Interviewer: The binder covers a helical patch rich in basic side chains, along with the loops beside it, on a DNA-binding protein from Planococcaceae.

The target sequence is: MKDNHTSTPLPPGVSKPAVRALHHHGIFTLEELATKSFKEVQAYHGIGPKVLRILEEALKVNGLSFLTD

The starting antibody Fv, with its heavy chain (HC) and light chain (LC) each numbered sequentially, is: VH: EVQLVESGGALVQPGRSLRLSCAASGFTFSGIYMHWVRQAPGKGLEWVSGINGGGGPLGYADSVKGRFTISRDNAKNSLYLQVNSLRAEDTALYYCVKEPSDYDYDDNPDADGEYWGQGTLVTVSS VL: DIVMTQFPLSLPVTPGEPASISCRSSQSLLQSDGLNLLDWYLQKPGQSPQLLIYLVSNRASGVPDRFSGSGSGTDFTLKISRVEAEDVGVYYCMQWSNLETFGQGTRLEIK

Here is the predicted structure of the unmutated complex.
């Protein structure tokens, strides 16, 4: 049986600049976000501390986390 | 309170240049995407250009590409549009626009929204 | 460039009646995450434009629930369930999938 991996969408409350930044870096799902480190995502233009908290909490709620260094 | 105050509009002849400015206050300007949108008298809205928080342009509308340059000075909380080789069709009210913010400003919820200034009028006429 | 086409361009309505404005894009606005990068704006007479609805269907702060948006891909609709006098103005759709492009505007007028 094929393993059904669910693509988890970005959480509500991600702002327009954050959507621009994440899409520019090819990130459309929480699973894709989890392939990036916190420091890497923090450095994207349009990503600030508020959206980082939203993204980090969304990862945690879904059993994911940013890639550890 | 968020305020966006545009300036630099004038009546000028074709071929001349102007520098439009937008003074921003009431939010942390660095890190916020900003735009210029114009509206010719009696006409609709036209996006001109946008810029990310670090000063990287998002691009330009075809109608202004090669003639207009967007920039910002985060130390002065100011957005700029250099408008060169002006033509009659550039006559418009030029708005400064702040995108919605989610950039660490949950302490000031009024600053999270999208805001438009009142515009600065550029008239290109002989 | 993505062209945005609105219909109708002029919309006279009687207060209390519903209104519907259509917006069509020349290319799909649907992203691979399921988001459609389309917003609606209202410019009331003598005022700067204001954001009304973002990402197709989310009302901006302070926007009454009689406004709703729907659609996906290339076809989008703004609906007003019961038009009030304060709703007079020009409505614009705007895509931000590739640069930004406004529709031509739909002028809503009270009959």
């Amino acid at each position: 049986m094929k393993d059904n991996h669910t693509s988890t969408p970005l959480p509500p409350g991600v702002s327009k600049p954050a959507v621009r930044a994440l899409h520019h870096h090819g990130i459309f799902t929480l699973e894709e976000l989890a392939t990036k480190s916190f420091k890497e995502v923090q450095a994207y233009h349009g990503i600030g501390p508020k959206v980082l908290r939203i993204l980090e909490e969304a990862l945690k709620v879904n059993g994911l986390s940013f890639l550890t260094d | 309170e968020v305020q966006l105050v545009e300036s630099g509009g004038a009546l000028v002849q074709p071929g001349r240049s102007l520098r439009l400015s937008c003074a921003a206050s009431g939010f942390t300007f660095s890190g916020i995407y900003m735009h210029w949108v114009r509206q010719a008298p009696g006409k609709g809205l036209e996006w001109v250009s946008g810029i990310n928080g670090g000063g990287g342009p998002l691009g330009y509308a075809d109608s202004v590409k090669g003639r207009f340059t967007i920039s910002r000075d985060n130390a002065k909380n100011s957005l700029y549009l250099q408008v060169n080789s002006l033509r009659a069709e550039d006559t418009a009210l030029y708005y400064c626009v702040k995108e919605p913010s989610d950039y660490d400003y949950d302490d000031n919820p009024d600053a999270d929204g999208e805001y438009w200034g009142q515009g600065t009028l550029v008239t290109v006429s002989s | 460039d993505i062209v945005m086409t609105q219909f109708p361009l002029s919309l006279p309505v009687t207060p209390g009646e519903p209104a519907s404005i259509s917006c069509r894009s020349s290319q799909s606005l649907l992203q691979s995450d399921g988001l459609n990068l389309l917003d609606w704006y209202l410019q009331k007479p003598g005022q700067s434009p204001q954001l009304l609805i973002y990402l197709v269907s989310n009302r901006a702060s302070g926007v009454p629930d009689r406004f709703s948006g729907s659609g996906s891909g290339t076809d989008f609709t703004l609906k007003i369930s019961r038009v009030e006098a304060e709703d007079v103005g020009v409505y614009y759709c705007m895509q931000w999938s590739n640069l930004e492009t406004f529709g031509q505007g739909t002028r809503l007028e009270i009959k």

How do they meet?

Designer: The target's Lys16, Val19, Arg20 and His23 form a helical face, mostly covered by LC, while HC reaches the loop around His45. Every structure and binding outcome here is computed, not measured.

Interviewer: What happens with LC Trp96 to Gln, in CDR-L3?

Designer: Predicted affinity is lower. The indole lies against the target's Lys16, Val19 and Arg20, and with glutamine no reliable pose emerges. A broad ring probably covers their hydrocarbon portions better than a polar amide can.

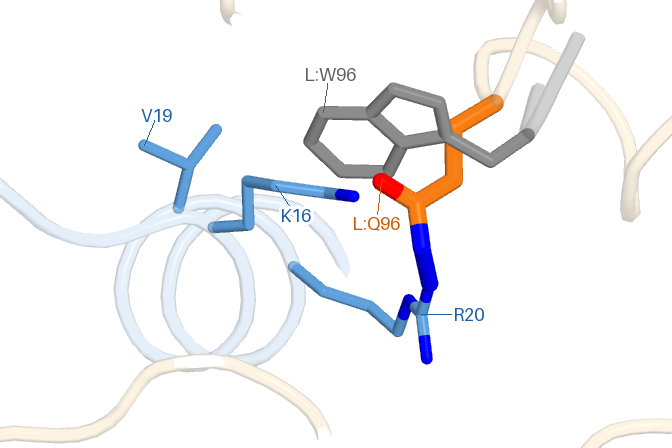
LC Trp96 to Gln near target Lys16, Val19 and Arg20, with the old side chain gray, the new orange and the target blue. The close-ups each come from a single predicted structure, whose polar contacts are dashed; only those that persist from model to model count as bonds in the text.

Interviewer: And LC Asp39 to Trp, in CDR-L1?

Designer: That candidate is predicted to bind worse. Aspartate forms a salt bridge with the target's Lys16. Tryptophan brings bulk without charge, and the binding geometry becomes uncertain.

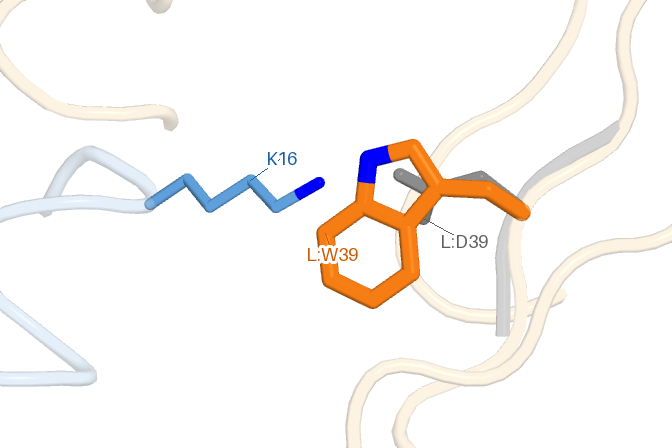
LC Asp39 to Trp, overlaid on the parent pose beside target Lys16.

Interviewer: What about combining HC Asp104 to Pro, HC Asp112 to Arg, LC Leu37 to Ile and LC Trp96 to Ile?

Designer: Predicted binding is worse, with no dependable pose. LC Trp96 is the only substantial contact among them: HC Asp112 and LC Leu37 just graze the target, and HC Asp104 has no consistent partner. Losing the indole is a plausible cause, but these mutations cannot be separated.

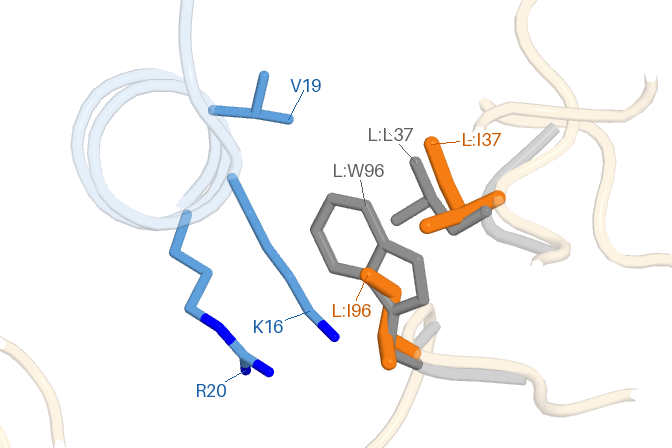
LC Trp96 to Ile and Leu37 to Ile, overlaid near target Lys16, Val19 and Arg20.

Interviewer: How does HC Tyr33 to Leu fare, in CDR-H1?

Designer: Predicted affinity is about unchanged, so the parent sequence stays. Tyrosine contacts the target's Pro17, Arg20, His45 and Gly46 and hydrogen-bonds to the His45 backbone; leucine only brushes Arg20. New contacts may compensate, as HC Glu99 pairs with target Lys16 and LC Asp33 meets target Leu10.

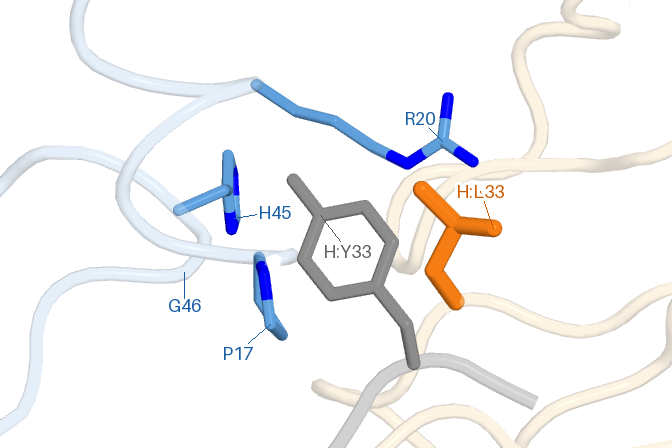
HC Tyr33 to Leu beside target Pro17, Arg20, His45 and Gly46.

Interviewer: And HC Asn52 to Gln, in CDR-H2?

Designer: It is predicted to bind about as well, and is not kept. The longer amide loses contact with the target's His45, and HC Tyr33 and Tyr103 also lose some hold on that loop, though LC Asp33 gains target Leu10. This edge seems tolerant.

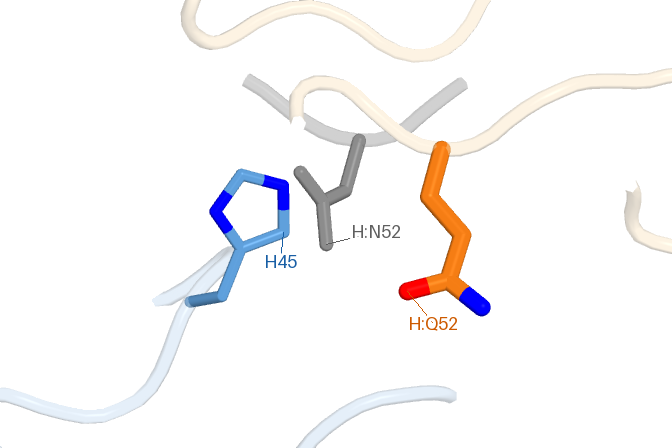
HC Asn52 to Gln near target His45.

Interviewer: What does LC Asp33 to Tyr do, in CDR-L1?

Designer: It lowers predicted affinity. Aspartate hydrogen-bonds to the target's His23 and rests against Phe28, whereas the tyrosine candidate has no well-defined pose. The ring may be too large for that space.

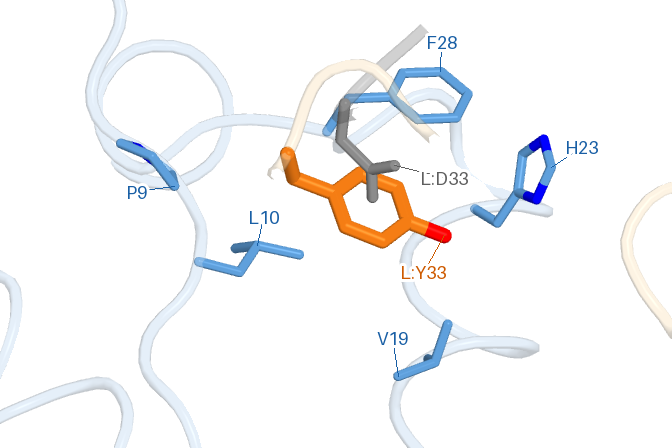
LC Asp33 to Tyr among target Leu10, His23 and Phe28.

Interviewer: And HC Glu99 to Lys, in CDR-H3?

Designer: This one is predicted to bind worse. Glutamate forms a salt bridge with the target's Arg20 and touches Lys16. Lysine would put a positive charge among positive charges, which probably explains why no convincing pose remains.

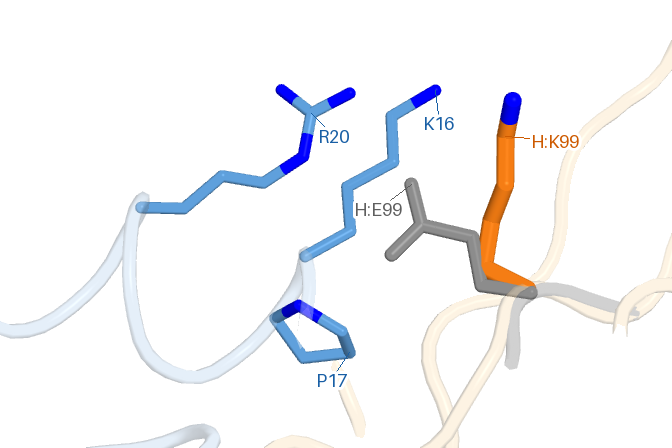
HC Glu99 to Lys, overlaid near target Lys16, Pro17 and Arg20.

Interviewer: What about LC Leu35 to Ser, in CDR-L1?

Designer: Predicted affinity falls. Leucine makes a hydrophobic contact with the target's Val19, and with serine the pose is unreliable. A short, polar side chain probably leaves the valine poorly covered.

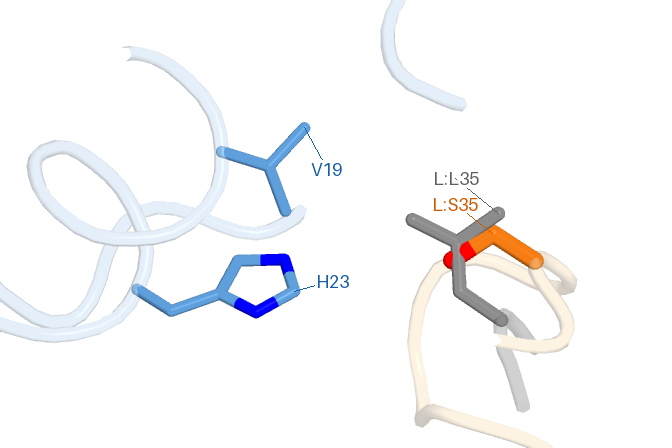
LC Leu35 to Ser near target Val19 and His23.

Interviewer: And LC Glu100 to Ile, in CDR-L3?

Designer: The prediction is worse binding. This glutamate also pairs with the target's Arg20, which isoleucine cannot do, and the model finds no trustworthy arrangement. The arginine appears to favor acidic partners from both chains.

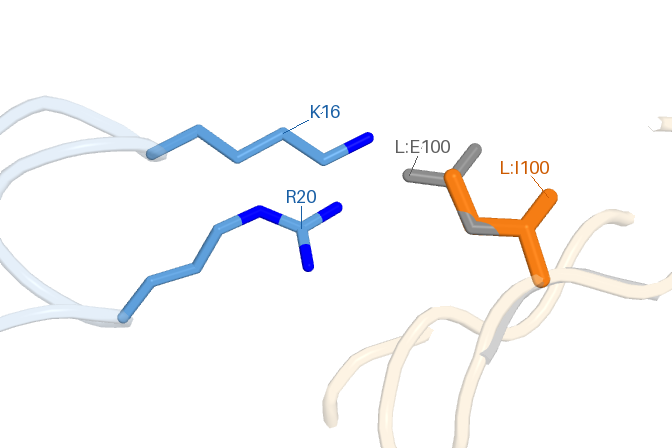
LC Glu100 to Ile, overlaid near target Lys16 and Arg20.

Interviewer: How about HC Gly54 to Tyr, HC Asp102 to Tyr, LC Gln31 to Ile and LC Leu35 to Arg together?

Designer: Predicted affinity is lower, and the pose is uncertain. In the parent, HC Asp102 hydrogen-bonds to the target's Ser15 and touches Val51, while HC Gly54 skims His45. LC Gln31 and Leu35 meet target His23 and Val19, respectively. Added bulk, lost polar contacts or extra positive charge could each contribute.

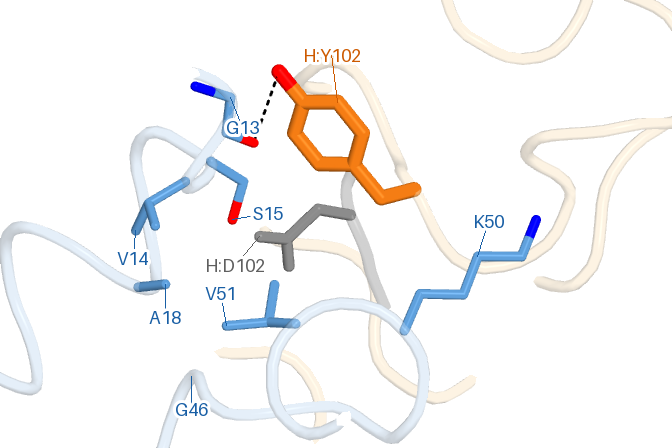
HC Asp102 to Tyr near target Ser15 and Val51.

Interviewer: What comes of HC Tyr103 to Asp, in CDR-H3?

Designer: Predicted binding is much the same, so the parent sequence stands. The ring lies over the target's Gly48 and Pro49. Aspartate gives up Pro49 but hydrogen-bonds to the Gly48 backbone, and LC Asp33 picks up target Leu10. It looks like an even trade.

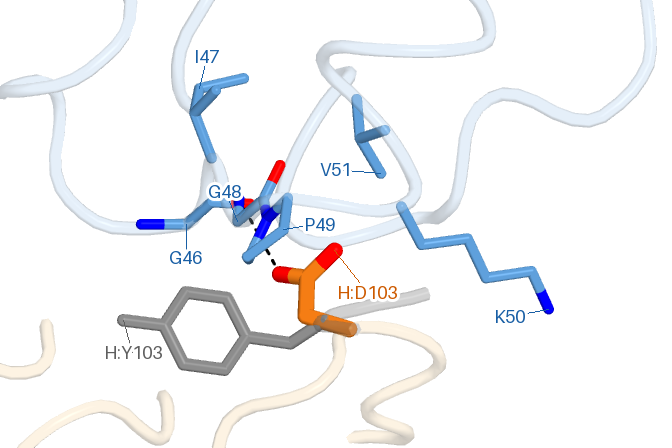
HC Tyr103 to Asp beside target Gly48 and Pro49.

Interviewer: And LC Asp39 to Pro?

Designer: It is predicted to bind worse, with no settled pose. Proline, like tryptophan, cannot form the salt bridge to the target's Lys16. Such different replacements giving the same result suggests the charge matters, although proline could also distort the backbone.

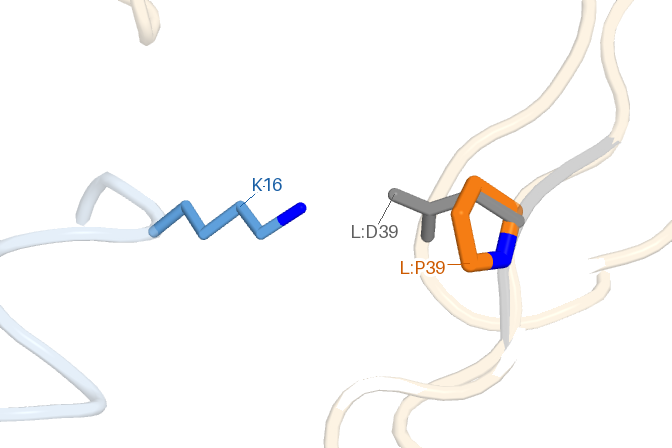
LC Asp39 to Pro, overlaid beside target Lys16.

Interviewer: What about HC Tyr33 to Met, HC Asp104 to Asn, HC Asp106 to Leu and LC Trp96 to Met?

Designer: Together they lower predicted affinity and leave the pose in doubt. They remove both rings that contact the target's Arg20, along with HC Asp106's salt bridge to target Arg53. The single mutations make LC Trp96 a likelier cause than HC Tyr33, but nothing here isolates it.

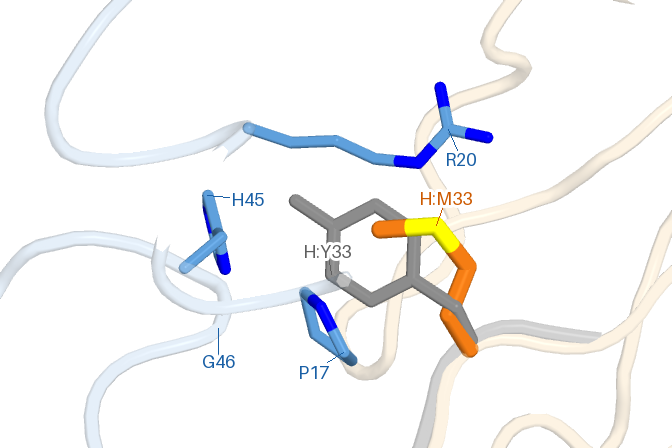
HC Tyr33 to Met, overlaid near target Pro17, Arg20, His45 and Gly46.

Interviewer: And LC Ser32 to Arg, in CDR-L1?

Designer: This candidate is predicted to bind better and becomes the parent sequence. Serine hardly reaches the target's Phe28; arginine lies against it and forms a salt bridge with target Glu32. HC Leu58 also gains contact with target Arg20. Positive charge seems to suit this rim, where an acidic partner is within reach.

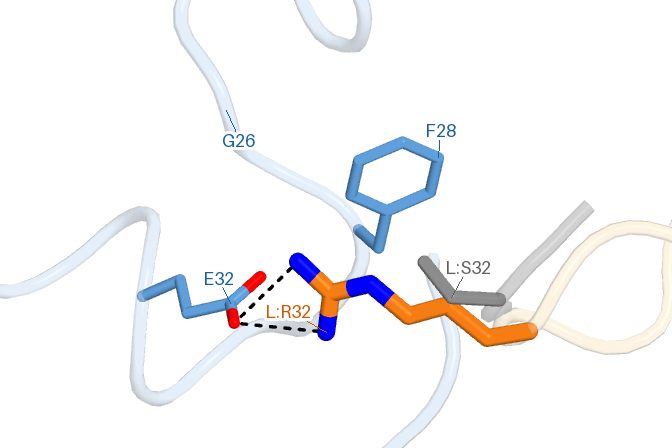
LC Ser32 to Arg beside target Phe28 and Glu32.

Interviewer: On that parent, what does LC Asp33 to Ser do?

Designer: Predicted affinity holds roughly level, so it is not carried forward. Serine keeps the hydrogen bond to the target's His23 and the Phe28 contact, and adds a backbone hydrogen bond with Leu10. HC Asn52 loses target His45, but the contacts do not clearly explain the tie.

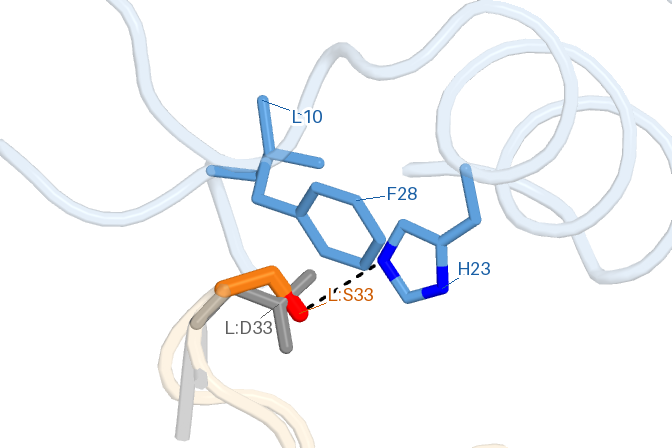
LC Asp33 to Ser among target Leu10, His23 and Phe28.

Interviewer: What about HC Gly31 to Arg, HC Pro57 to Arg, LC Leu35 to Tyr and LC Tyr54 to Ser?

Designer: Predicted affinity is higher, and all four enter the parent sequence. LC Tyr35 still covers the target's Val19, but also reaches Leu10 and Val14 and hydrogen-bonds to the Pro11 and Val14 backbones. HC Arg57 hydrogen-bonds to target His24, where proline had no steady partner. HC Arg31 only skims the His45 loop, and framework position LC 54 has no stable contact before or after.

Nearby, LC Asp33 gains target Leu10 and LC Leu37 gains His23, while HC Tyr33 loses Pro17, Gly46 and its bond to His45. The new tyrosine and HC Arg57 are plausible contributors, but neither is tested alone.

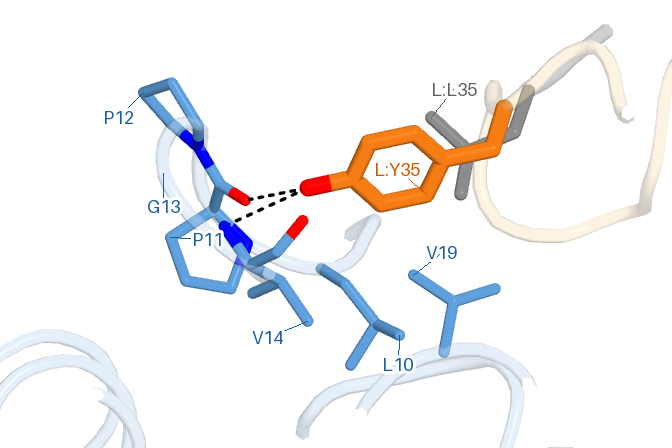
LC Leu35 to Tyr beside target Leu10, Pro11, Val14 and Val19.

Interviewer: And LC Asp33 to Ser in this background?

Designer: Now it is predicted to bind far better, giving a new parent sequence. Serine retains aspartate's contacts with the target's Leu10, His23 and Phe28, including the His23 hydrogen bond, and its backbone now bonds to those of Leu10 and Phe28. HC Glu99 also gains target Pro17. The smaller residue may let the loop sit closer, perhaps helped by LC Tyr35. A mutation's predicted effect can depend on the surrounding sequence.

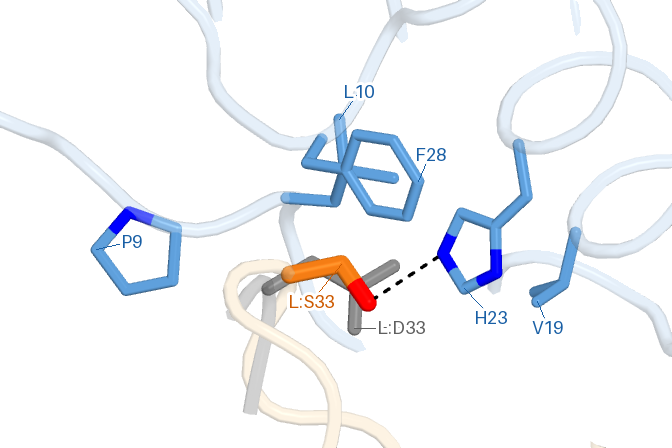
LC Asp33 to Ser near target Leu10, Val19, His23 and Phe28.

Interviewer: What about LC Ser33 to Asn?

Designer: Predicted affinity is far lower. The backbone bonds survive, but asparagine loses the target's His23, as do LC Gln31 and Leu37. HC Asp102 also loses target Val51, although HC Glu99 gains a salt bridge to Lys16. Backbone pairing alone seems insufficient; the fit against His23 probably matters too.

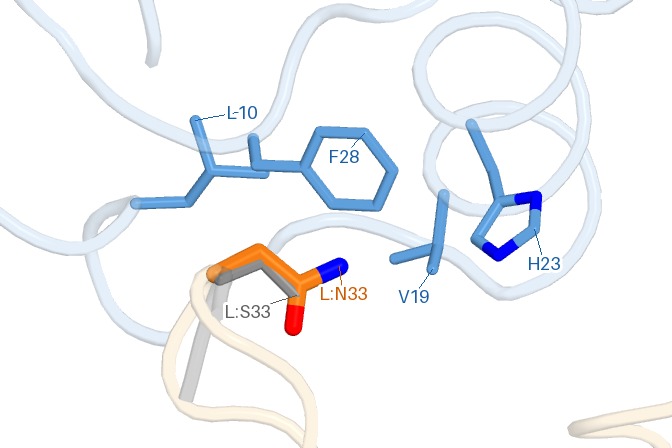
LC Ser33 to Asn near target Leu10, His23 and Phe28.

Interviewer: Which sequence comes out best overall?

Designer: The one carrying HC Arg31 and Arg57 with LC Arg32, Ser33, Tyr35 and Ser54. It is predicted to bind far better than the start, with a confidently modelled interface.

Its sequence is: VH: EVQLVESGGALVQPGRSLRLSCAASGFTFSRIYMHWVRQAPGKGLEWVSGINGGGGRLGYADSVKGRFTISRDNAKNSLYLQVNSLRAEDTALYYCVKEPSDYDYDDNPDADGEYWGQGTLVTVSS VL: DIVMTQFPLSLPVTPGEPASISCRSSQSLLQRSGYNLLDWYLQKPGQSPQLLISLVSNRASGVPDRFSGSGSGTDFTLKISRVEAEDVGVYYCMQWSNLETFGQGTRLEIK

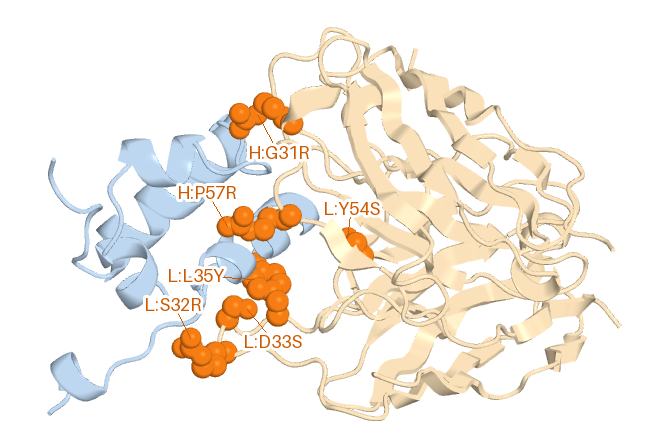
The final complex, with the target pale blue, the binder pale orange and the changed side chains as orange spheres.

Interviewer: So what does this target want from a binder?

Designer: The predictions favor acids facing its basic helix, with LC Asp39 at target Lys16 and HC Glu99 and LC Glu100 at target Arg20, plus the broad ring of LC Trp96 across Lys16, Val19 and Arg20. In CDR-L1 they favor arginine at 32 to reach target Glu32 and, in the final background, a small serine at 33 that bonds to His23 and lets the backbones pair. LC 35 appears to need hydrophobic bulk over target Val19. Tyrosine there and HC Arg57 at target His24 are supported only as part of a group.

HC positions 33, 52 and 103 tolerate the single mutations tried. The predictions disfavor removing or reversing the central acidic charges, replacing the tryptophan, shrinking LC 35 to serine, and placing tyrosine or asparagine at LC 33.